The nanobody covered a helical surface on a site-specific integrase from Halorubraceae, possibly a single domain of that protein. Glutamates lined one helix, while another presented several arginines among smaller and hydrophobic side chains. All structures and binding outcomes here were computed, and none was measured in an experiment.

Target sequence: MELEPIDPETALELYIAEKEMELSKSTLRSHRSRLGHFIRWCDERDITNLNELTGRKLQEFRLWRRNDGDLCKVSVKTQIDTLRVFIRWLGPSTL

Starting nanobody: QVQLVETGGGLVQAGGSLRLSCAASGRTSYLYGYAWFRQAPGTEREFVALITRSGRTYYADSVKGRFVISRDNDKNMAYLQMNSLKSEDTAIYYCGASDVPFPILGLSPDEVDYWGQGTQVTVSS

A model of the two together, with the target as the first chain:
Amino acid sequence: MELEPIDPETALELYIAEKEMELSKSTLRSHRSRLGHFIRWCDERDITNLNELTGRKLQEFRLWRRNDGDLCKVSVKTQIDTLRVFIRWLGPSTL
Amino acid sequence: QVQLVETGGGLVQAGGSLRLSCAASGRTSYLYGYAWFRQAPGTEREFVALITRSGRTYYADSVKGRFVISRDNDKNMAYLQMNSLKSEDTAIYYCGASDVPFPILGLSPDEVDYWGQGTQVTVSS
């Protein structure tokens, strides 16, 4: 079964619109910030369709994000945990 | 750590056109979007238009079809082309930008991380 392609920015917009009814404004801003780093990484890697994501690419993002922000393990874990929530929300994926 | 400078404001006749520019400098690689707001005397600063990192655009109903927002990522510039200007468009126009992706539903001034100093647009009849 082939899923309709969805670009990272569109997916984020839909995610935030749905979560606005469940999460505080402060929590939503934190999610927007964390997922924003992922959007920037996608742009740098020319990932325009989230169906292109693999476990290998997510590991590449993890390493990139640590170096990009000089983050400790806890901060990187928070970034990845938020990303996993977002990807699971999208539904079936190759990840 | 981003500075924004607006240019292009001025006096224009109703029905005319004007193009505003916003030059971003500093740590611009982290910017996700630009927005234009405006404020007329006796009113609150109101949303006009926004453009996302990938170039998607959203407009206030009052300017839709008349204004066009654009950006040039290589030059770190955003633009607002204003056509078919009306006296109601008279305001100080502010360029805004953010390190965080904009909430496209109900973008408010408190979601904007960086502001320019504003440029006056006056539409005469």

Numbering runs sequentially along each chain rather than by an antibody scheme. At the start, the binder's CDR1 lay against target I39 and R40, CDR2 met target E9, E13 and D43, and CDR3 spread around target R29 and R32. Every swap was made in the binder, and each mutant was compared with its parent, the best design up to that point.

Mutant V100Q was predicted to be affinity-lowering. The valine had rested against target R29, R32 and S33, whereas the glutamine mutant could not be placed reliably. A compact nonpolar side chain probably suited the aliphatic stems of those arginines better than a longer, polar one.

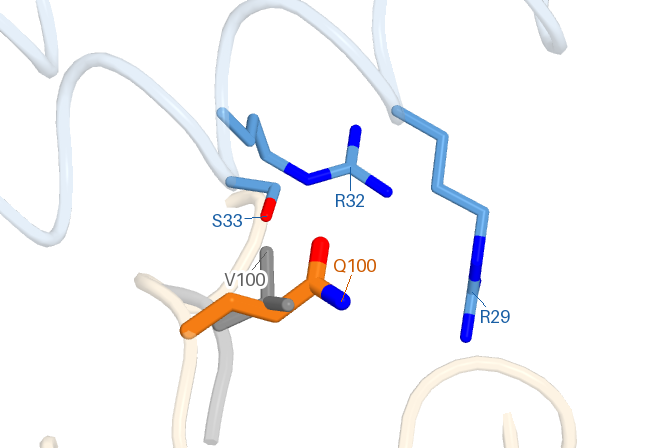
V100Q beside target R29, R32 and S33, with the old side chain in gray, the new one in orange and target residues in blue. These views use one predicted model apiece and draw its polar contacts as dashes; only those that persist from model to model count as bonds in the text.

For R53K+R56I+L105M, the computed strength of binding shrank. Binder K53 kept the salt bridge to target D43 but lost the arginine's contacts with target E9 and R40. Binder I56 gave up a hydrogen bond to target T10 and a salt bridge to E13. New contacts from binder M105 and I104 around target E20 apparently did not make up for these CDR2 losses.

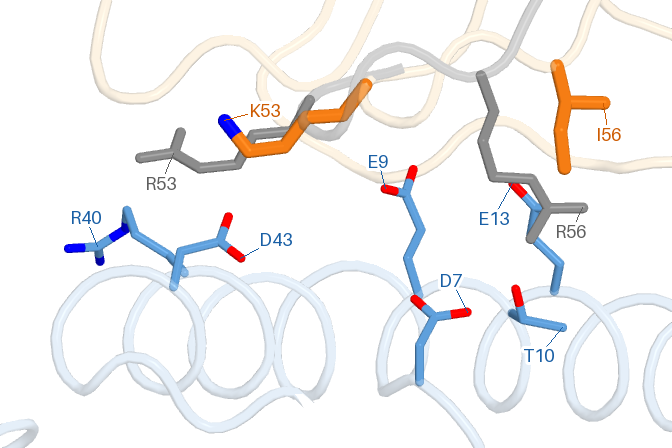
R53K+R56I near target E9, T10, E13, R40 and D43.

After G106S, the predicted affinity for the target was higher, and this mutant became the parent. The glycine had made no lasting contact, and the serine only grazed target E20. Nearby, however, binder I104 gained a backbone hydrogen bond to target E20 and binder L105 settled against target A17, although contacts with target D68 and R40 were lost elsewhere. Serine is less flexible than glycine and may have steadied the loop.

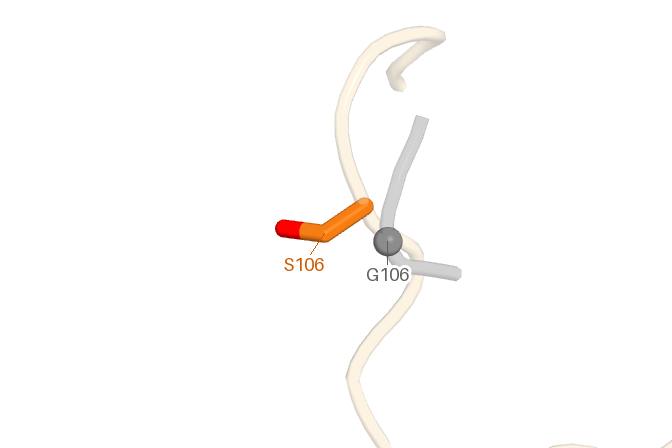
G106S, with no target residue close enough to be drawn.

Mutant E111A was modelled as affinity-lowering. The glutamate had formed a salt bridge with target R32, while alanine hardly reached that arginine or target R29. The short side chain seemed to offer nothing in place of the lost charge pair.

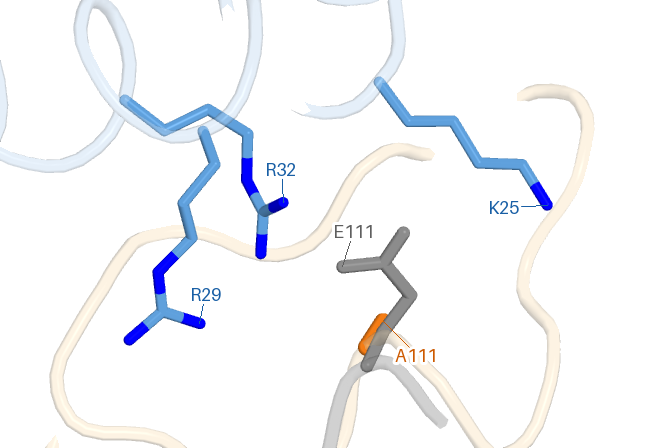
E111A beside target K25, R29 and R32.

For Y30A+E111K, the predicted strength of binding persisted, and the parent was kept. Binder A30 lost the tyrosine's packing against target R40, and binder K111 lost the salt bridge to target R32. That bridge was therefore not indispensable. Compensation may have come from a new salt bridge between binder R56 and target D7, and a hydrogen bond between binder S106 and target E20.

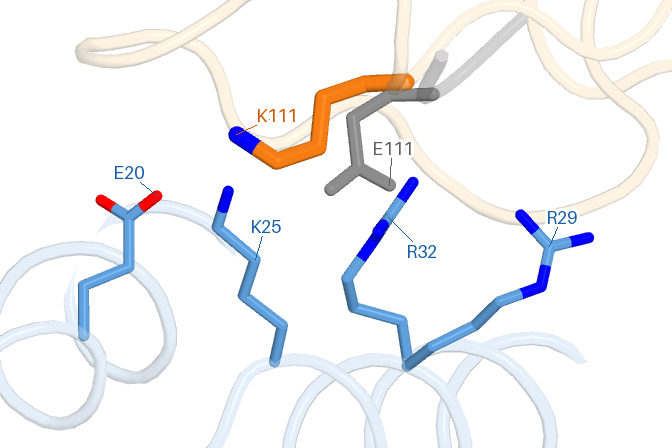
E111K among target E20, K25, R29 and R32.

After R56S, the expected affinity was about the same, so the swap was not carried forward. Arginine had lain against target E13 and formed a salt bridge with it, and serine hydrogen-bonded to the same glutamate. A polar partner for that carboxylate, which the earlier isoleucine could not provide, appeared sufficient even without a positive charge.

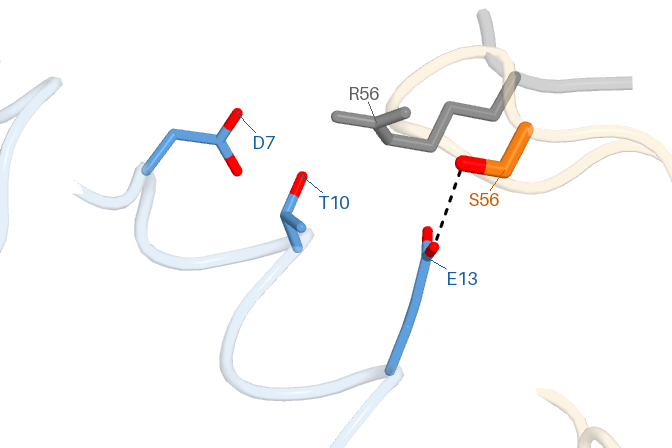
R56S near target D7, T10 and E13.

Mutant Y30N+Y32L+P103A was predicted to be affinity-preserving, leaving the parent in place. Binder N30 only brushed target R40. Binder L32 still sat against target G36, though without the tyrosine's hydrogen bond to its backbone, and binder A103 stayed against target R32 while losing E20. The smaller nonpolar side chains may have preserved enough of the packing.

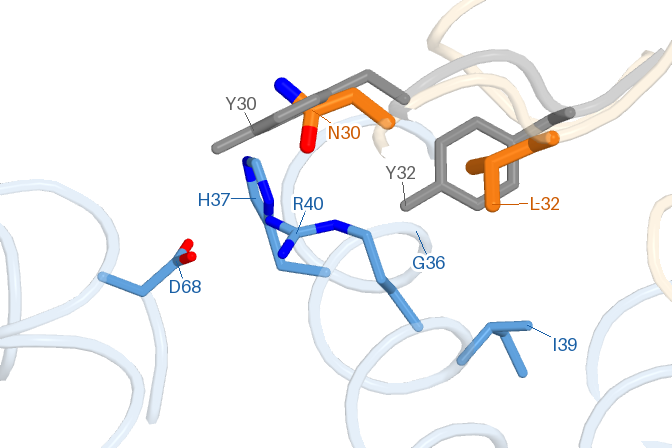
Y30N+Y32L near target G36, I39, R40 and D68.

For Y32N+D110Y, the modelled strength of binding shrank. Binder N32 scarcely reached target G36, and binder Y110 lost the aspartate's salt bridge to target K25. Binder I104 and L105 also let go of target E20. A glycine leaves a hollow on a helix, which asparagine probably covered less well than tyrosine or leucine, but either swap could have been responsible.

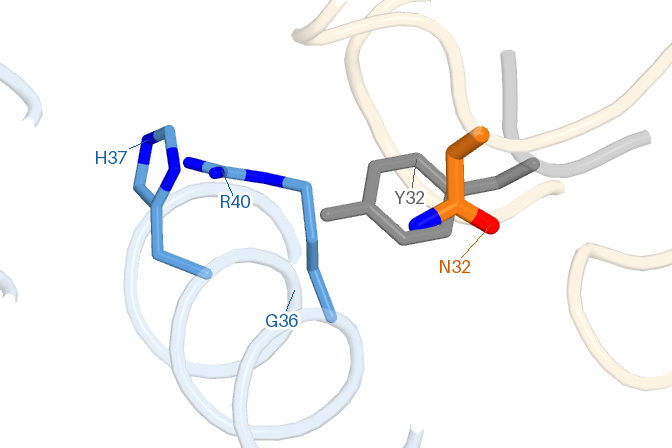
Y32N beside target G36, H37 and R40.

After I104V+S108T, the computed affinity was higher, and both swaps passed into the parent. Binder V104 kept the contact with target E13 but gave up those with I16, A17 and E20. Binder T108 lightly touched target K25, where serine had made no stable contact, and binder S106 gained a hydrogen bond to target E20. These mixed changes did not clearly explain the gain.

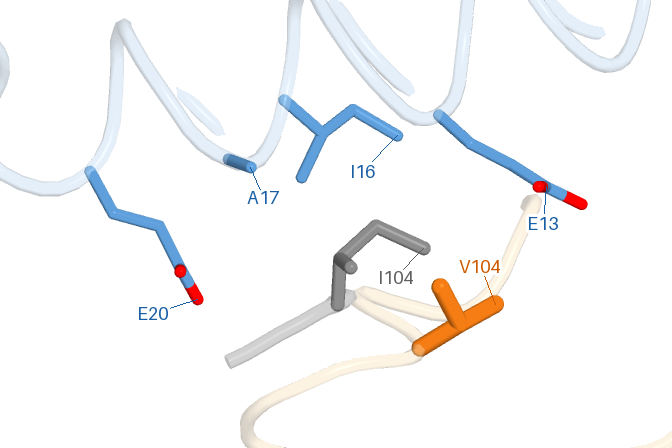
I104V beside target E13, I16, A17 and E20.

Mutant T52Y+P103Y was predicted to be strongly affinity-lowering. Binder T52 had hydrogen-bonded to target E9, and binder P103 had leaned on target R32. With both replaced by tyrosine, no dependable bound arrangement emerged. Crowding by one or both rings was a plausible cause.

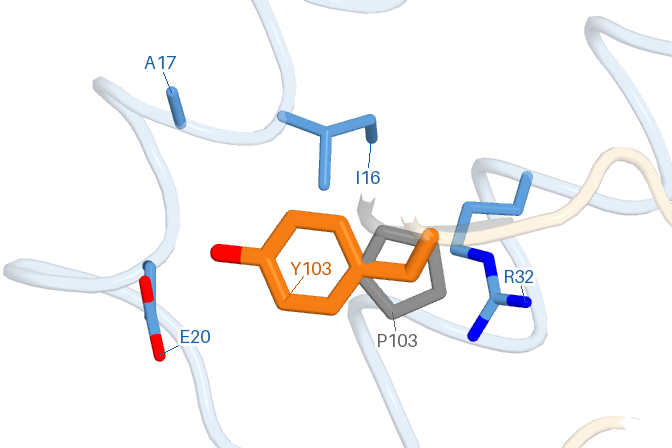
P103Y among target I16, A17, E20 and R32.

For R53K+S54K+S106K, the expected strength of binding shrank sharply. Binder K53 again held target D43 but lost R40. Binder K54 kept only the backbone hydrogen bond and some packing at target E9, and binder K106 lost the serine's hydrogen bond to target E20. Neither added charge formed a salt bridge, suggesting that these glutamates were better served by short, well-placed hydroxyls than by long lysines.

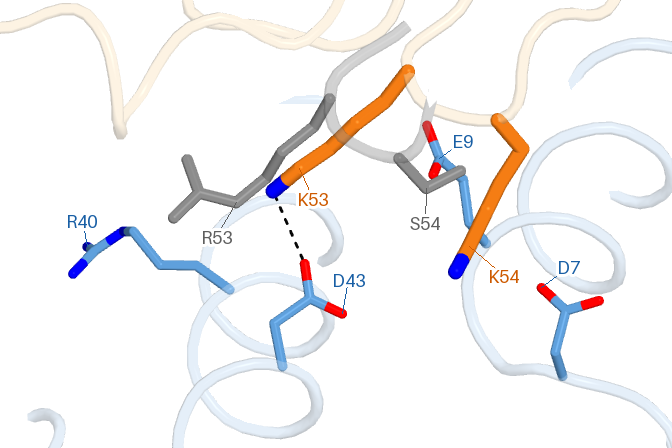
R53K+S54K near target D7, E9, R40 and D43.

After S54N+D110Q, the predicted affinity was lower. Like lysine, binder N54 lay against target E9 and kept the backbone hydrogen bond without reproducing the one from the serine hydroxyl. Neutral Q110 in the binder lost the salt bridge to target K25, so the cost could not be assigned to one site.

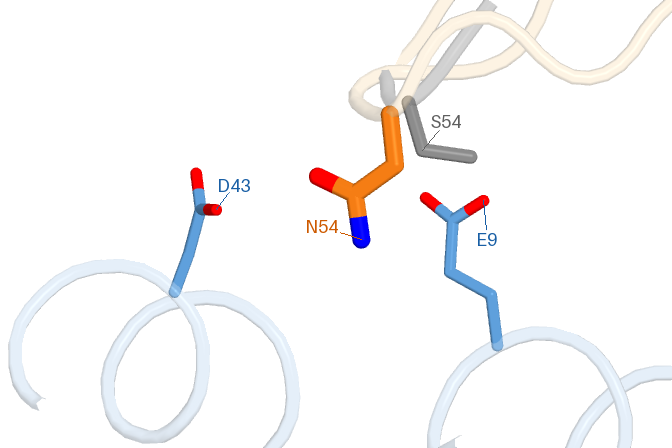
S54N beside target E9 and D43.

Mutant F102V was computed to be affinity-lowering. Both side chains only skimmed target I16 and R32, so direct contacts did not explain the result. The phenylalanine may have supported the shape of CDR3 from within the binder.

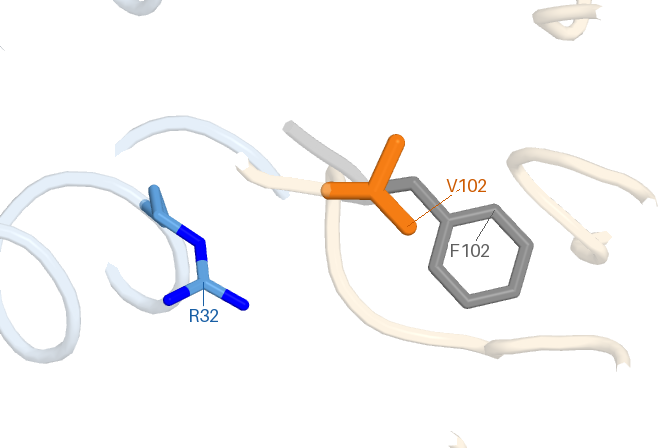
F102V near target R32.

For Y32H+P103E, the predicted strength of binding shrank. In this parent, binder Y32 had bonded to target E9, whereas the histidine turned to target G36 and I39. Binder E103 lost the proline's packing against target R32, and CDR3 also lost a hydrogen bond to target E20 and a salt bridge to K25. Repulsion between the new glutamate and target E20 may have disturbed the loop.

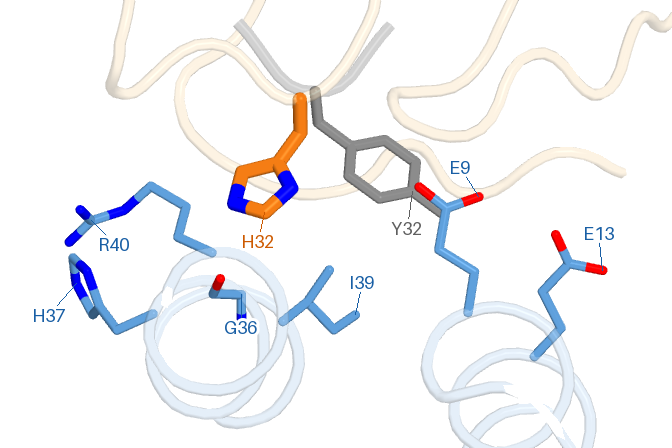
Y32H among target E9, G36, I39 and R40.

After Y32F+P103H+D110N, the modelled affinity was higher, and this mutant became the parent. Lacking the hydroxyl, binder F32 left target E9 and covered G36 and I39, a nonpolar patch suited to its ring. Binder H103 exchanged the proline's contact with target R32 for packing against target I16 and E20, with a hydrogen bond to the latter. The gain came even though binder N110 lost the salt bridge to target K25.

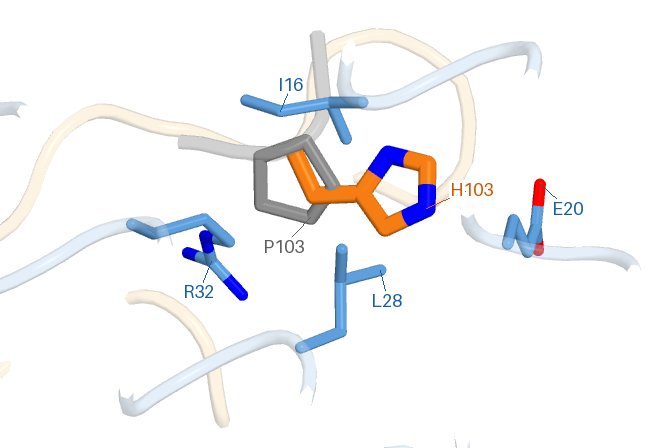
P103H among target I16, E20, L28 and R32.

Mutant H103P was predicted to be affinity-lowering. The restored proline returned to target R32 and gave up I16 and E20. This single reversion isolated the histidine as a contributor in this parent, probably because its ring could both cover an isoleucine and donate a hydrogen bond to a glutamate.

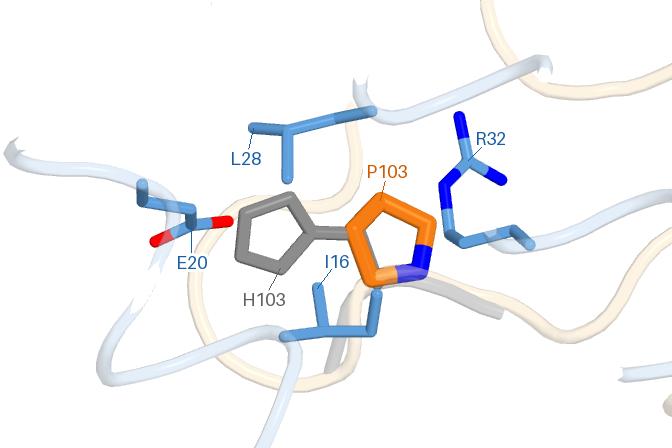
H103P among target I16, E20, L28 and R32.

For R53Q+R56Y, the computed strength of binding shrank greatly. The binder's arginines had formed salt bridges with target D43 and E13, respectively, and the mutant could not be positioned with confidence. The tolerance of R56S pointed toward the lost charge at binder position 53, although a bulky tyrosine at 56 could also have been at fault.

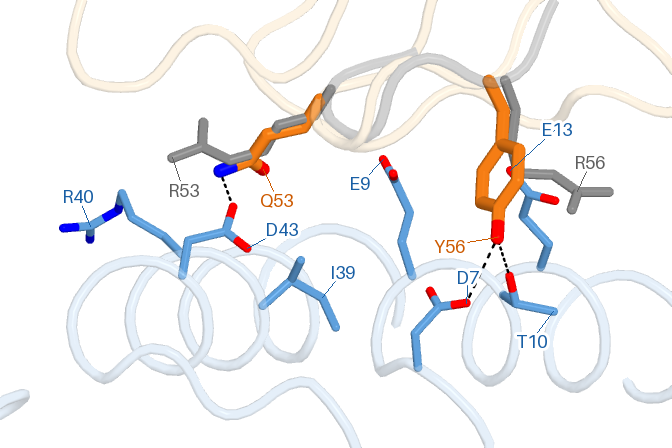
R53Q+R56Y near target E9, E13, R40 and D43.

After Y58L, the expected affinity was lower. The tyrosine had hydrogen-bonded to target E13, while leucine made no persistent contact. The position appeared to need both the reach of the ring and the hydroxyl at its tip.

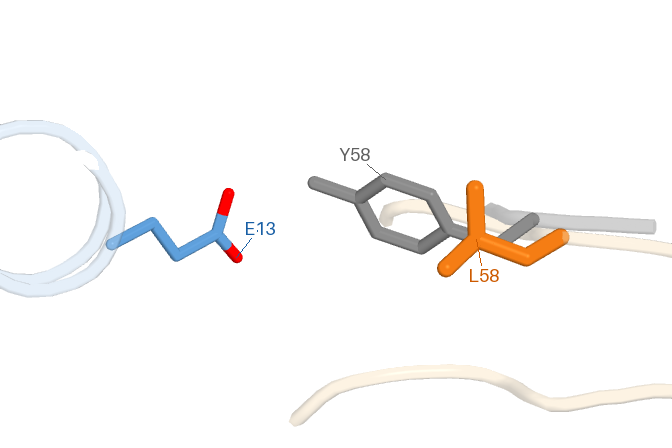
Y58L beside target E13.

The best design overall carried Y32F+P103H+I104V+G106S+S108T+D110N. Its interface was modelled with confidence, and its predicted binding was far better than that of the starting nanobody.

Final sequence: QVQLVETGGGLVQAGGSLRLSCAASGRTSYLFGYAWFRQAPGTEREFVALITRSGRTYYADSVKGRFVISRDNDKNMAYLQMNSLKSEDTAIYYCGASDVPFHVLSLTPNEVDYWGQGTQVTVSS

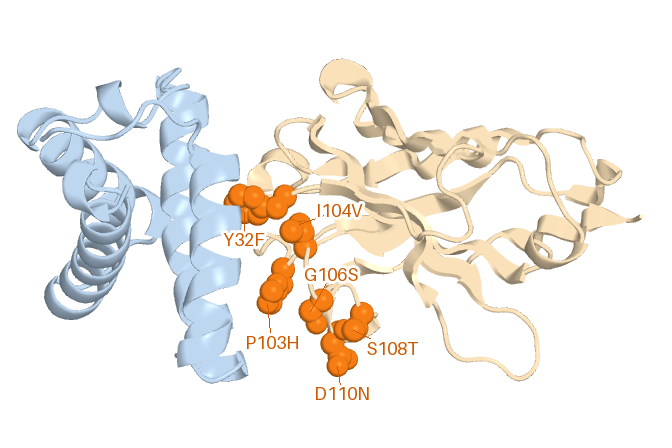
The whole final complex, with the target in pale blue, the binder in pale orange and side chains that differ from the start as orange spheres.

Taken together, the predictions favored well-placed hydrogen-bond donors along the target's acidic helix: binder T52 and S54 at target E9, binder Y58 and either arginine or serine at 56 for target E13, and binder H103 at target I16 and E20. On the arginine-rich helix, they favored compact nonpolar packing from binder V100 and P101, with a hydrophobic side chain at binder position 32 over target G36. Binder R53, E111 and D113 supplied salt bridges to target D43, R32 and R29, respectively, although binder P101 and D113 were never varied. Binder F102 and S106 were preferred despite little direct contact, as was the pair V104 and T108.

The predictions disfavored glutamine at binder position 100, valine at 102, leucine at 58, alanine at 111 and a return to proline at 103. With less certainty, because the swaps came in groups, they also argued against replacing binder R53, enlarging T52, S54 or S106, or placing tyrosine or glutamate at 103.